The surface this binder covers is a long, mostly helical stretch of a DUF732 domain-containing protein from Microthrix. It runs from a patch rich in aromatic side chains, bordered by a loop, to a region of leucines, isoleucines and alanines with lysines along its edge. The binder is a 65-residue minibinder whose first helix lies along this stretch while its second runs back beside it.

The target sequence: MISVVVATSLCLSGCGGSISKEDFASNFAKSTGSQSSLSEEQAICIGENIYTEAGEEQITEMDGQLSESTTIPKELIAPVAKAGPRCAGAGDVLREQLETQDITAEQVDCIVEAINNDAELNQQVWDALAASYGGDQSKAAALKETIAKTATSCVVG

The starting binder: QNLKNFFKKFKLFFQVIAEMIVAIIVIAIRYANDGGGDDEEELEKLLDEKLEEPQRMFQEILKQA

The predicted pose of the binder on its target:
Amino acid sequence: MISVVVATSLCLSGCGGSISKEDFASNFAKSTGSQSSLSEEQAICIGENIYTEAGEEQITEMDGQLSESTTIPKELIAPVAKAGPRCAGAGDVLREQLETQDITAEQVDCIVEAINNDAELNQQVWDALAASYGGDQSKAAALKETIAKTATSCVVG
Amino acid sequence: QNLKNFFKKFKLFFQVIAEMIVAIIVIAIRYANDGGGDDEEELEKLLDEKLEEPQRMFQEILKQA
């Protein structure tokens, strides 16, 4: 007795297909939400804007290239730096870690507000965060005087 | 779905760079609380000295990532 199964299932199109903006943003929010004071809506906003700035083709190709790369693609630096300020203050990213330090809650609030409400400083901190994805600390180092002056202005005697 | 490693790398870098900026803030606040003057050169030298180790640790993390 010979059993012959002629059913051919060659249609596996979509296996490892492109990721949508909504799926990318949802995954971004899940990855970052527990590490910062950002709301889910802020994290989704950032992820959507990264996707828009980088483009679908680049986002889709990075998944395959990441398995071979030891660092995050440098092509995302500009997209992150542009996306962040549209969606959240950079102080909001820092708040959770600041709250673990030996500084007062009033100082934390002051520092976060000083960063968030100064558009130029807010952009500079986002630029530094984005550059870190490419392994570049020079922008963070360049901010040390500005950030230190901001922090000392928050000391209340 | 196969982007888990990609988002893990984003999470790691956010964590590391935030720690450096937080360190700058904490050092500056302690300097001011201890009666540090308005000498910008003194504060800058203190920051350069105190941030040397965090910067080295960041470079080591990048080598392992």

Every structure and every effect on binding described here comes from computation, not measurement. Each variant is built on the best design so far, called the template. Substitutions are always in the binder.

## R30A and L47G

Next to the starting template, the R30A/L47G variant is predicted to bind the target far worse. In the template, binder L47 rests against target K144, while binder R30 only grazes target D102. The variant cannot be placed reliably on the target. Glycine removes a hydrophobic contact and tends to destabilize helices, making L47G the likelier cause, though neither substitution is tested alone.

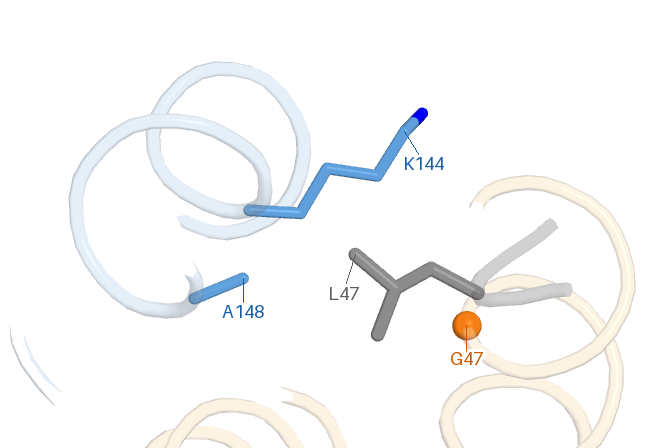
L47G near target K144 and A148, with the variant laid onto the template's pose and the old side chain in gray, the new in orange and target residues in blue. These views use one predicted model apiece and draw its polar contacts as dashes; the text counts only contacts that most of the models share.

## Q15I

Engineered into the template, Q15I preserves predicted binding. Binder Q15 makes a backbone hydrogen bond to target Q97, whereas isoleucine only brushes that residue. The bond appears dispensable, but a tie leaves the template unchanged.

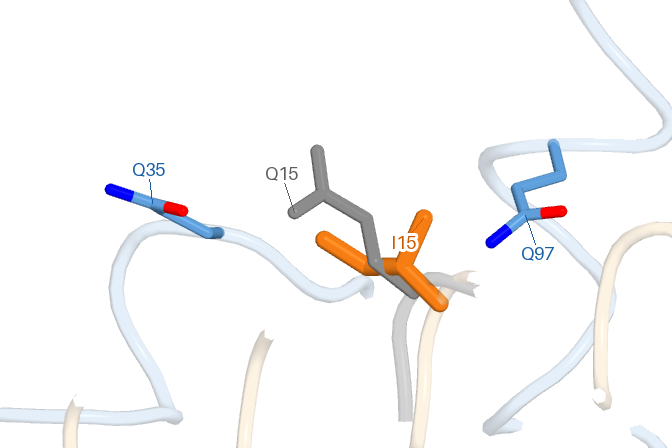
Q15I beside target Q35 and Q97.

## F7E and F10M

Versus the template, the F7E/F10M variant is probably an equally good binder. Binder F7 lies against target F24, N27, F28 and S31, while glutamate meets K30 and S31. At binder position 10, methionine keeps target Y133 but trades I72 and L76 for F28 and S31. It may cover some of the surface F7 vacates. Neither substitution is kept.

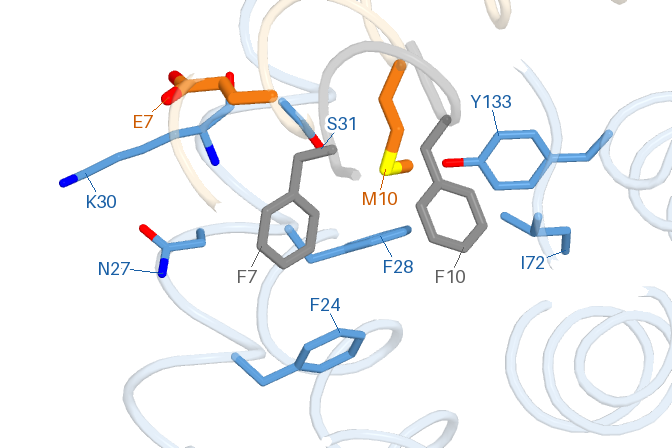
F7E and F10M among target F24, N27, F28, K30, S31, I72 and Y133.

## F13A and L62M

Pairing F13A with L62M is probably a neutral change. Binder F13 sits against target S132 and Y133, whereas alanine hardly reaches the target. Binder position 62 moves from target G135 to T70 and T71, and binder K9 gains contacts with the same loop. Gains and losses may cancel, and the template stays.

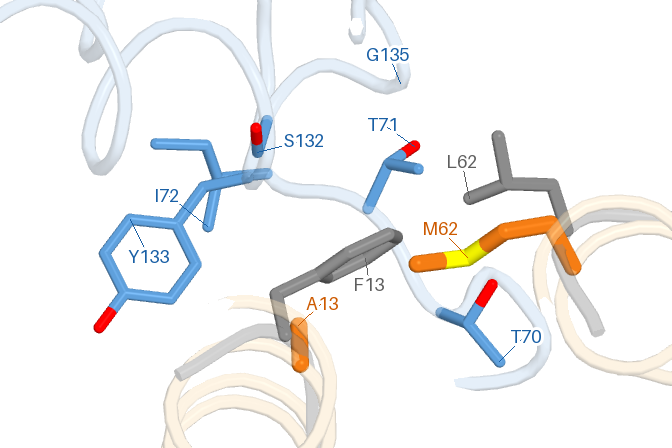
F13A and L62M with target T70, T71, I72, S132, Y133 and G135.

## A28L

With A28L, the binder's predicted affinity falls. Binder A28 sits directly against target A148, and with leucine there is no dependable bound arrangement. Facing alanines let helices approach closely, so the larger side chain probably has no room. Alanine stays.

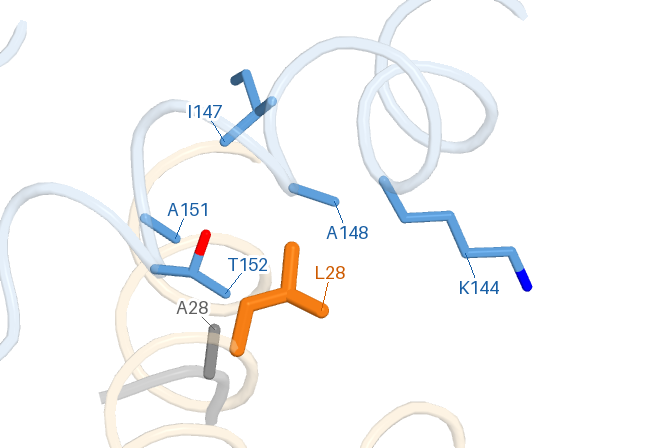
A28L facing target K144, I147, A148, A151 and T152.

## Q15K and A65N

Of the template and the Q15K/A65N variant, neither is predicted to be the better binder. Lysine, like isoleucine before it, loses the hydrogen bond to target Q97. At the binder's tail, asparagine turns a glancing contact with target T70 into a closer one with a hydrogen bond between backbones. The exchange brings no net gain and is not carried forward.

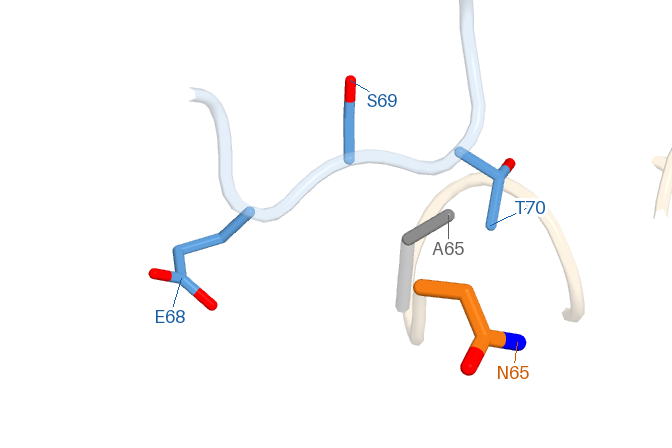
A65N beside target E68, S69 and T70.

## Q59S

Next to the template, the Q59S variant is expected to bind equally well. Binder Q59, on the second helix, only skims target Q137, and serine makes no lasting contact. There seems little to lose here, and the template is unchanged.

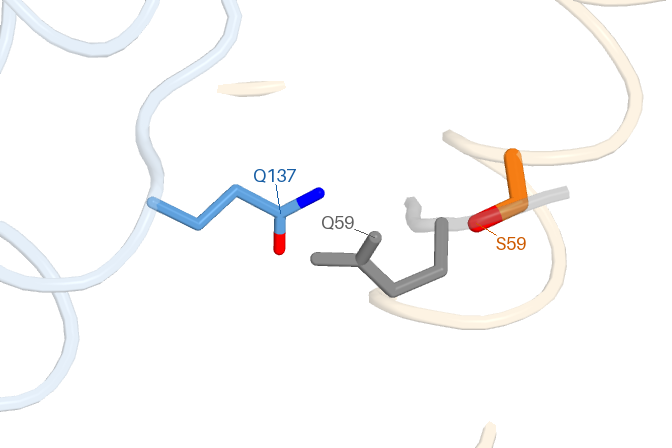
Q59S near target Q137.

## F13Q

Introduced into the template, F13Q tightens predicted binding. The ring that leaned on target S132 and Y133 gives way to an amide that hydrogen-bonds to the backbone of S132. Elsewhere, binder N2 gains a hydrogen bond to the backbone of target D63, while binder L3 leaves target I19.

Since alanine at position 13, alongside L62M, brought no gain, the benefit plausibly comes from glutamine's hydrogen bond more than from removing the ring. This variant becomes the template.

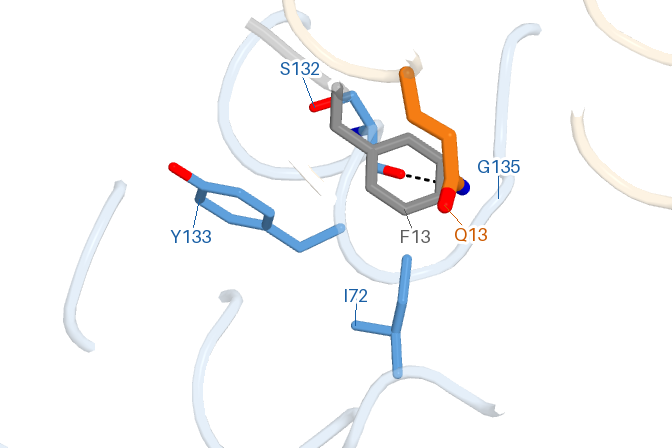
F13Q with target I72, S132, Y133 and G135.

## F10W and Q15E

Versus the new template, the F10W/Q15E variant is probably the weaker binder. Binder F10 now touches target T71, I72 and Y133. Tryptophan reaches F28, T32 and L76 and hydrogen-bonds to Y133, which looks favorable. However, binder position 15 loosens its contact with target Q35, and binder E40 loses its salt bridge to target K149. Either the bulk or the new charge could be responsible, and both substitutions are dropped.

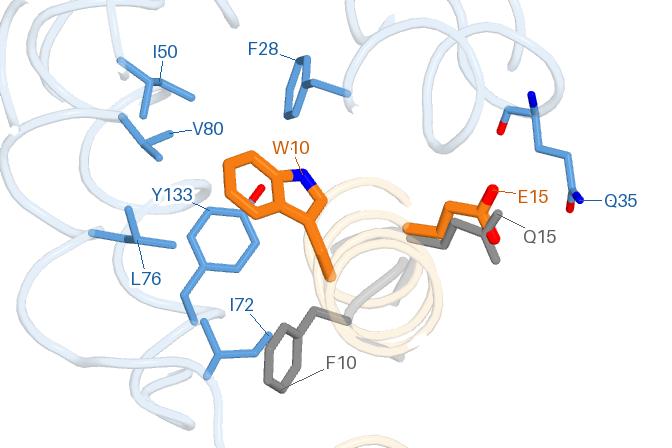
F10W and Q15E with target residues including F28, Q35, I72, L76 and Y133.

## F10G

F10G probably makes a better binder. Glycine gives up the ring's contact with target T71 and scarcely meets I72 and Y133. Farther along the helix, though, binder F14 gains a backbone hydrogen bond to target S132, and binder I17 reaches target A140.

Glycine usually costs a helix some stability, but removing bulk here may let the neighbors settle closer, which methionine and tryptophan would not allow. F10G joins F13Q in the template.

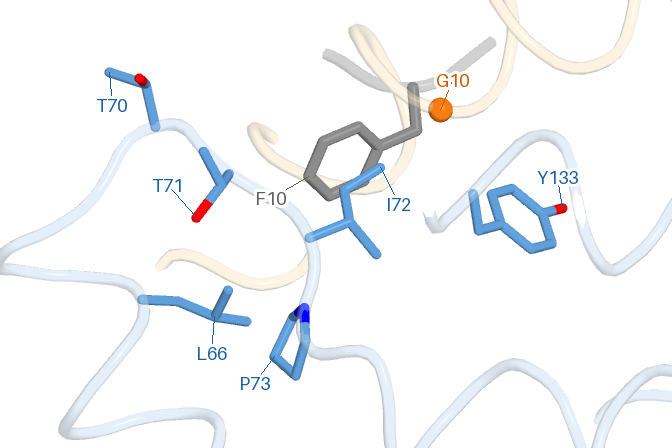
F10G beside target L66, T70, T71, I72, P73 and Y133.

## F7L

When the binder is modified by F7L, its computed affinity drops. Phenylalanine contacts target F24, F28 and S31, but leucine holds only S31, and binder F14 loses its hydrogen bond to target S132. The aromatic patch seems to favor a ring. The earlier tolerance of F7E may reflect help from the accompanying M10, which G10 cannot provide. F7 stays.

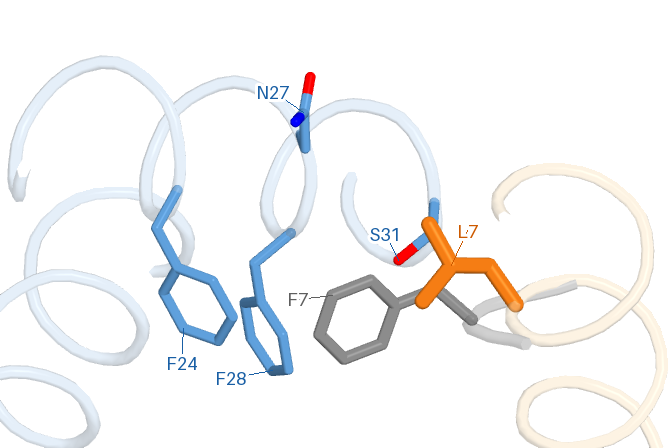
F7L against target F24, N27, F28 and S31.

## V22F

Between the template and the V22F variant, the better predicted binder is the template. Binder V22 nestles among target L94, Q97, L98 and Q101. Phenylalanine loses L94 despite its size, while binder Q13 lets go of target S132 and binder F14 leaves target L129. The ring probably pushes the helix out of position, and it is not kept.

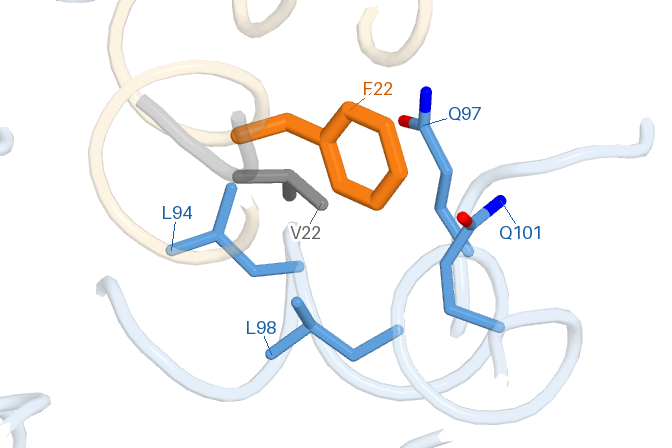
V22F among target L94, Q97, L98 and Q101.

## M20N

Next to the template, the M20N variant is modelled as binding far worse. Binder M20 makes only light contact with target Q137 and A140, and asparagine actually adds a hydrogen bond to Q137. But binder Q13 shifts from target S132 to T70, and binder F14 again leaves target L129.

The local contacts do not explain so large a loss. Asparagine suits helices much less than methionine and may disturb the binder's own fold. M20 is retained.

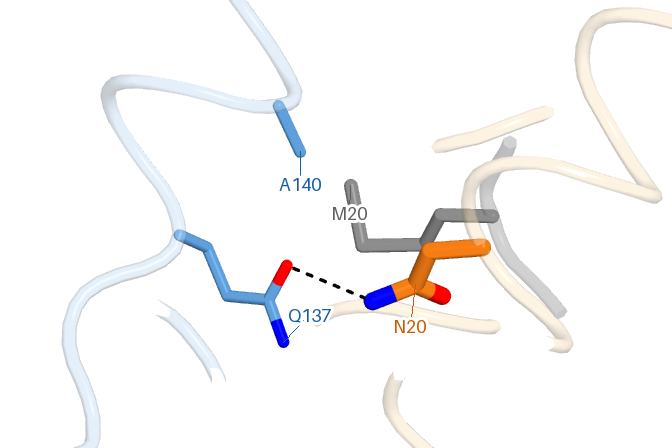
M20N near target Q137 and A140.

## D48Y

Built into the template, D48Y loosens predicted binding. Binder D48 forms a salt bridge with target K144, while the uncharged tyrosine finds no stable partner. The hydrogen bond from binder F14 to target S132 also disappears. Losing the charge pair is the simplest explanation, and aspartate stays.

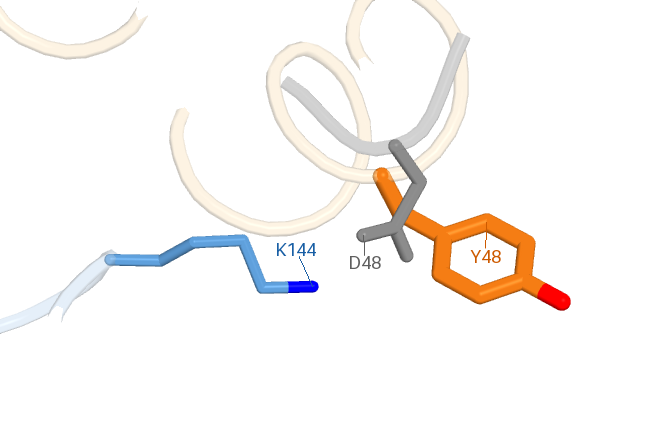
D48Y beside target K144.

## I25R

Versus the template, the I25R variant is probably a much weaker binder. Binder I25 sits among target L98, I111, I147 and A151, and with arginine no convincing complex emerges. This hydrophobic cluster likely cannot accommodate a long, charged side chain. The template stands.

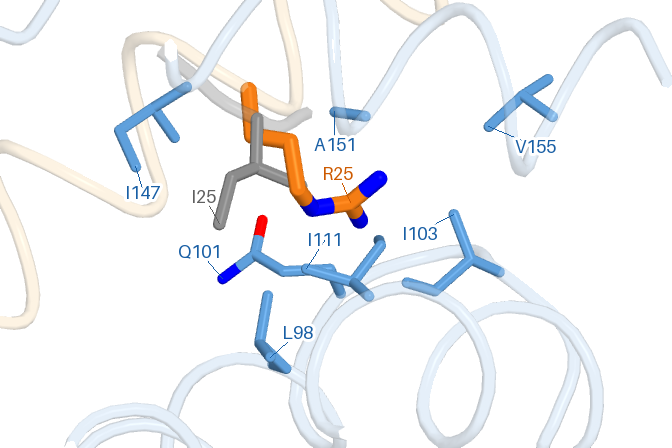
I25R with target L98, Q101, I103, I111, I147, A151 and V155.

## F6A and I25A

Together, F6A and I25A probably give a better binder. Binder F6 touches target L66, T71 and I72, and alanine keeps only I72. Binder A25 faces the same cluster as isoleucine did, but only just reaches it. Gains appear near the start of the helix: binder N2 hydrogen-bonds to the backbone of target L66, and binder L3 and F7 reach target P73 and I72, respectively.

Smaller side chains may let the helix seat more comfortably, but neither substitution can be credited alone. Both enter the template.

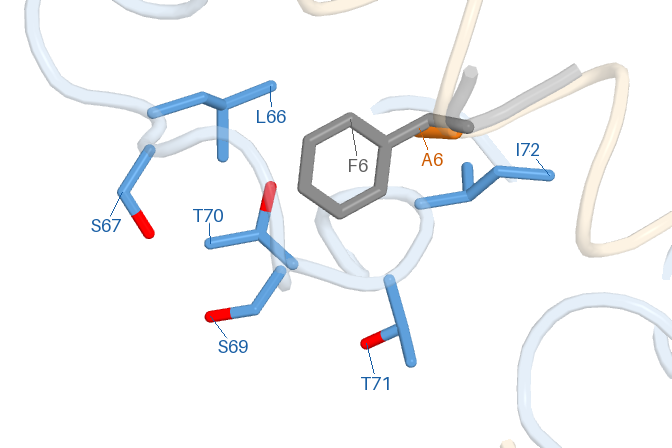
F6A beside target L66, S67, S69, T70, T71 and I72.

## I21L and A32V

With I21L and A32V, the binder's predicted affinity holds steady. Leucine keeps the contact with target L94 and exchanges I147 for A140 and L143. Valine keeps target V155 and adds T152. Both sites appear to accept modest hydrophobic changes, and the template is unchanged.

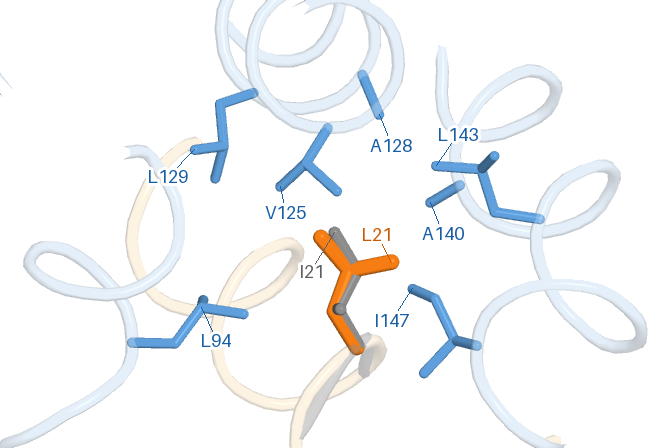
I21L among target L94, V125, A128, L129, A140, L143 and I147.

## V22A

Of the template and the V22A variant, neither is expected to bind better. Alanine retains target Q97 and L98 but loses L94 and Q101, while binder I21, A25 and I29 gain contacts with target A140, I111 and C154, respectively. Taken with V22F, this suggests that position 22 can shrink more easily than it can grow. Valine stays.

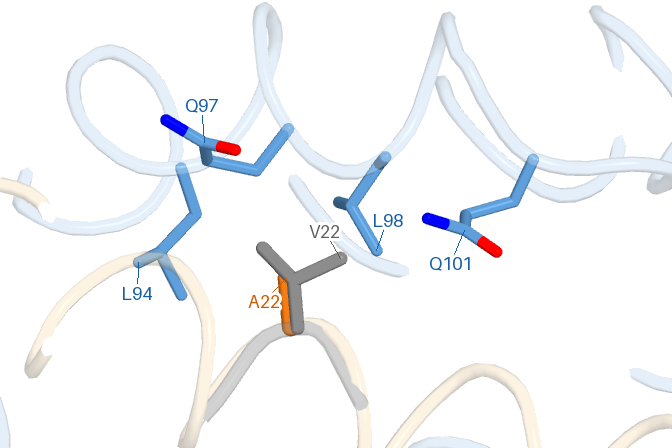
V22A facing target L94, Q97, L98 and Q101.

## What this target wants

The best design overall carries F6A, F10G, F13Q and I25A. It is predicted to bind far better than the starting binder, with a confidently modelled interface.

Its sequence: QNLKNAFKKGKLQFQVIAEMIVAIAVIAIRYANDGGGDDEEELEKLLDEKLEEPQRMFQEILKQA

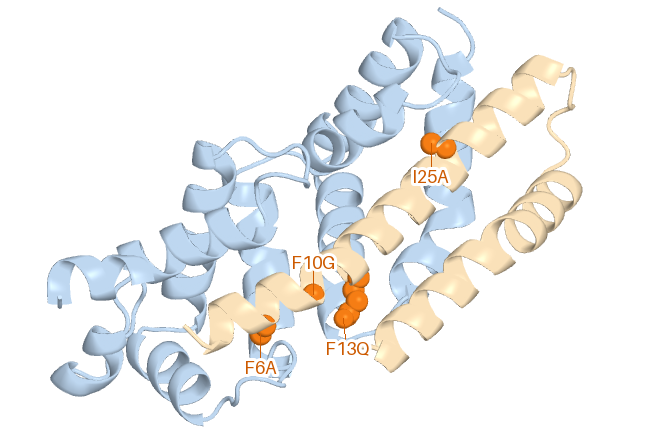
The final complex, with the target in pale blue, the binder in pale orange and the side chains that differ from the start as orange spheres.

The predictions favor a first helix with a largely hydrophobic face and bulk in selected places. In the final model, aromatic binder F7 meets target F24, F28 and Y133, and binder F14 meets target W126, L129 and Y133. Binder I17, I21, V22, I24 and I29 continue the face with aliphatic side chains, though positions 14, 17, 24 and 29 are never varied. Between them, small residues are favored: glycine at 10, alanine at 28 and, as a pair, alanines at 6 and 25.

The favored polar contacts are specific. Glutamine at binder position 13 bonds to the backbone of target S132, and aspartate at binder position 48 pairs with target K144, supported by binder E44, L47 and L51.

The predictions argue against large side chains at binder positions 22 and 28, arginine at 25, asparagine at 20, losing the charge at 48, and removing the ring at 7 once position 10 is glycine. Tryptophan at 10 and glycine at 47 are also suspect, though each is tried only in a pair. On this surface, a substitution's own contacts seem to matter less than how it lets the whole helix sit.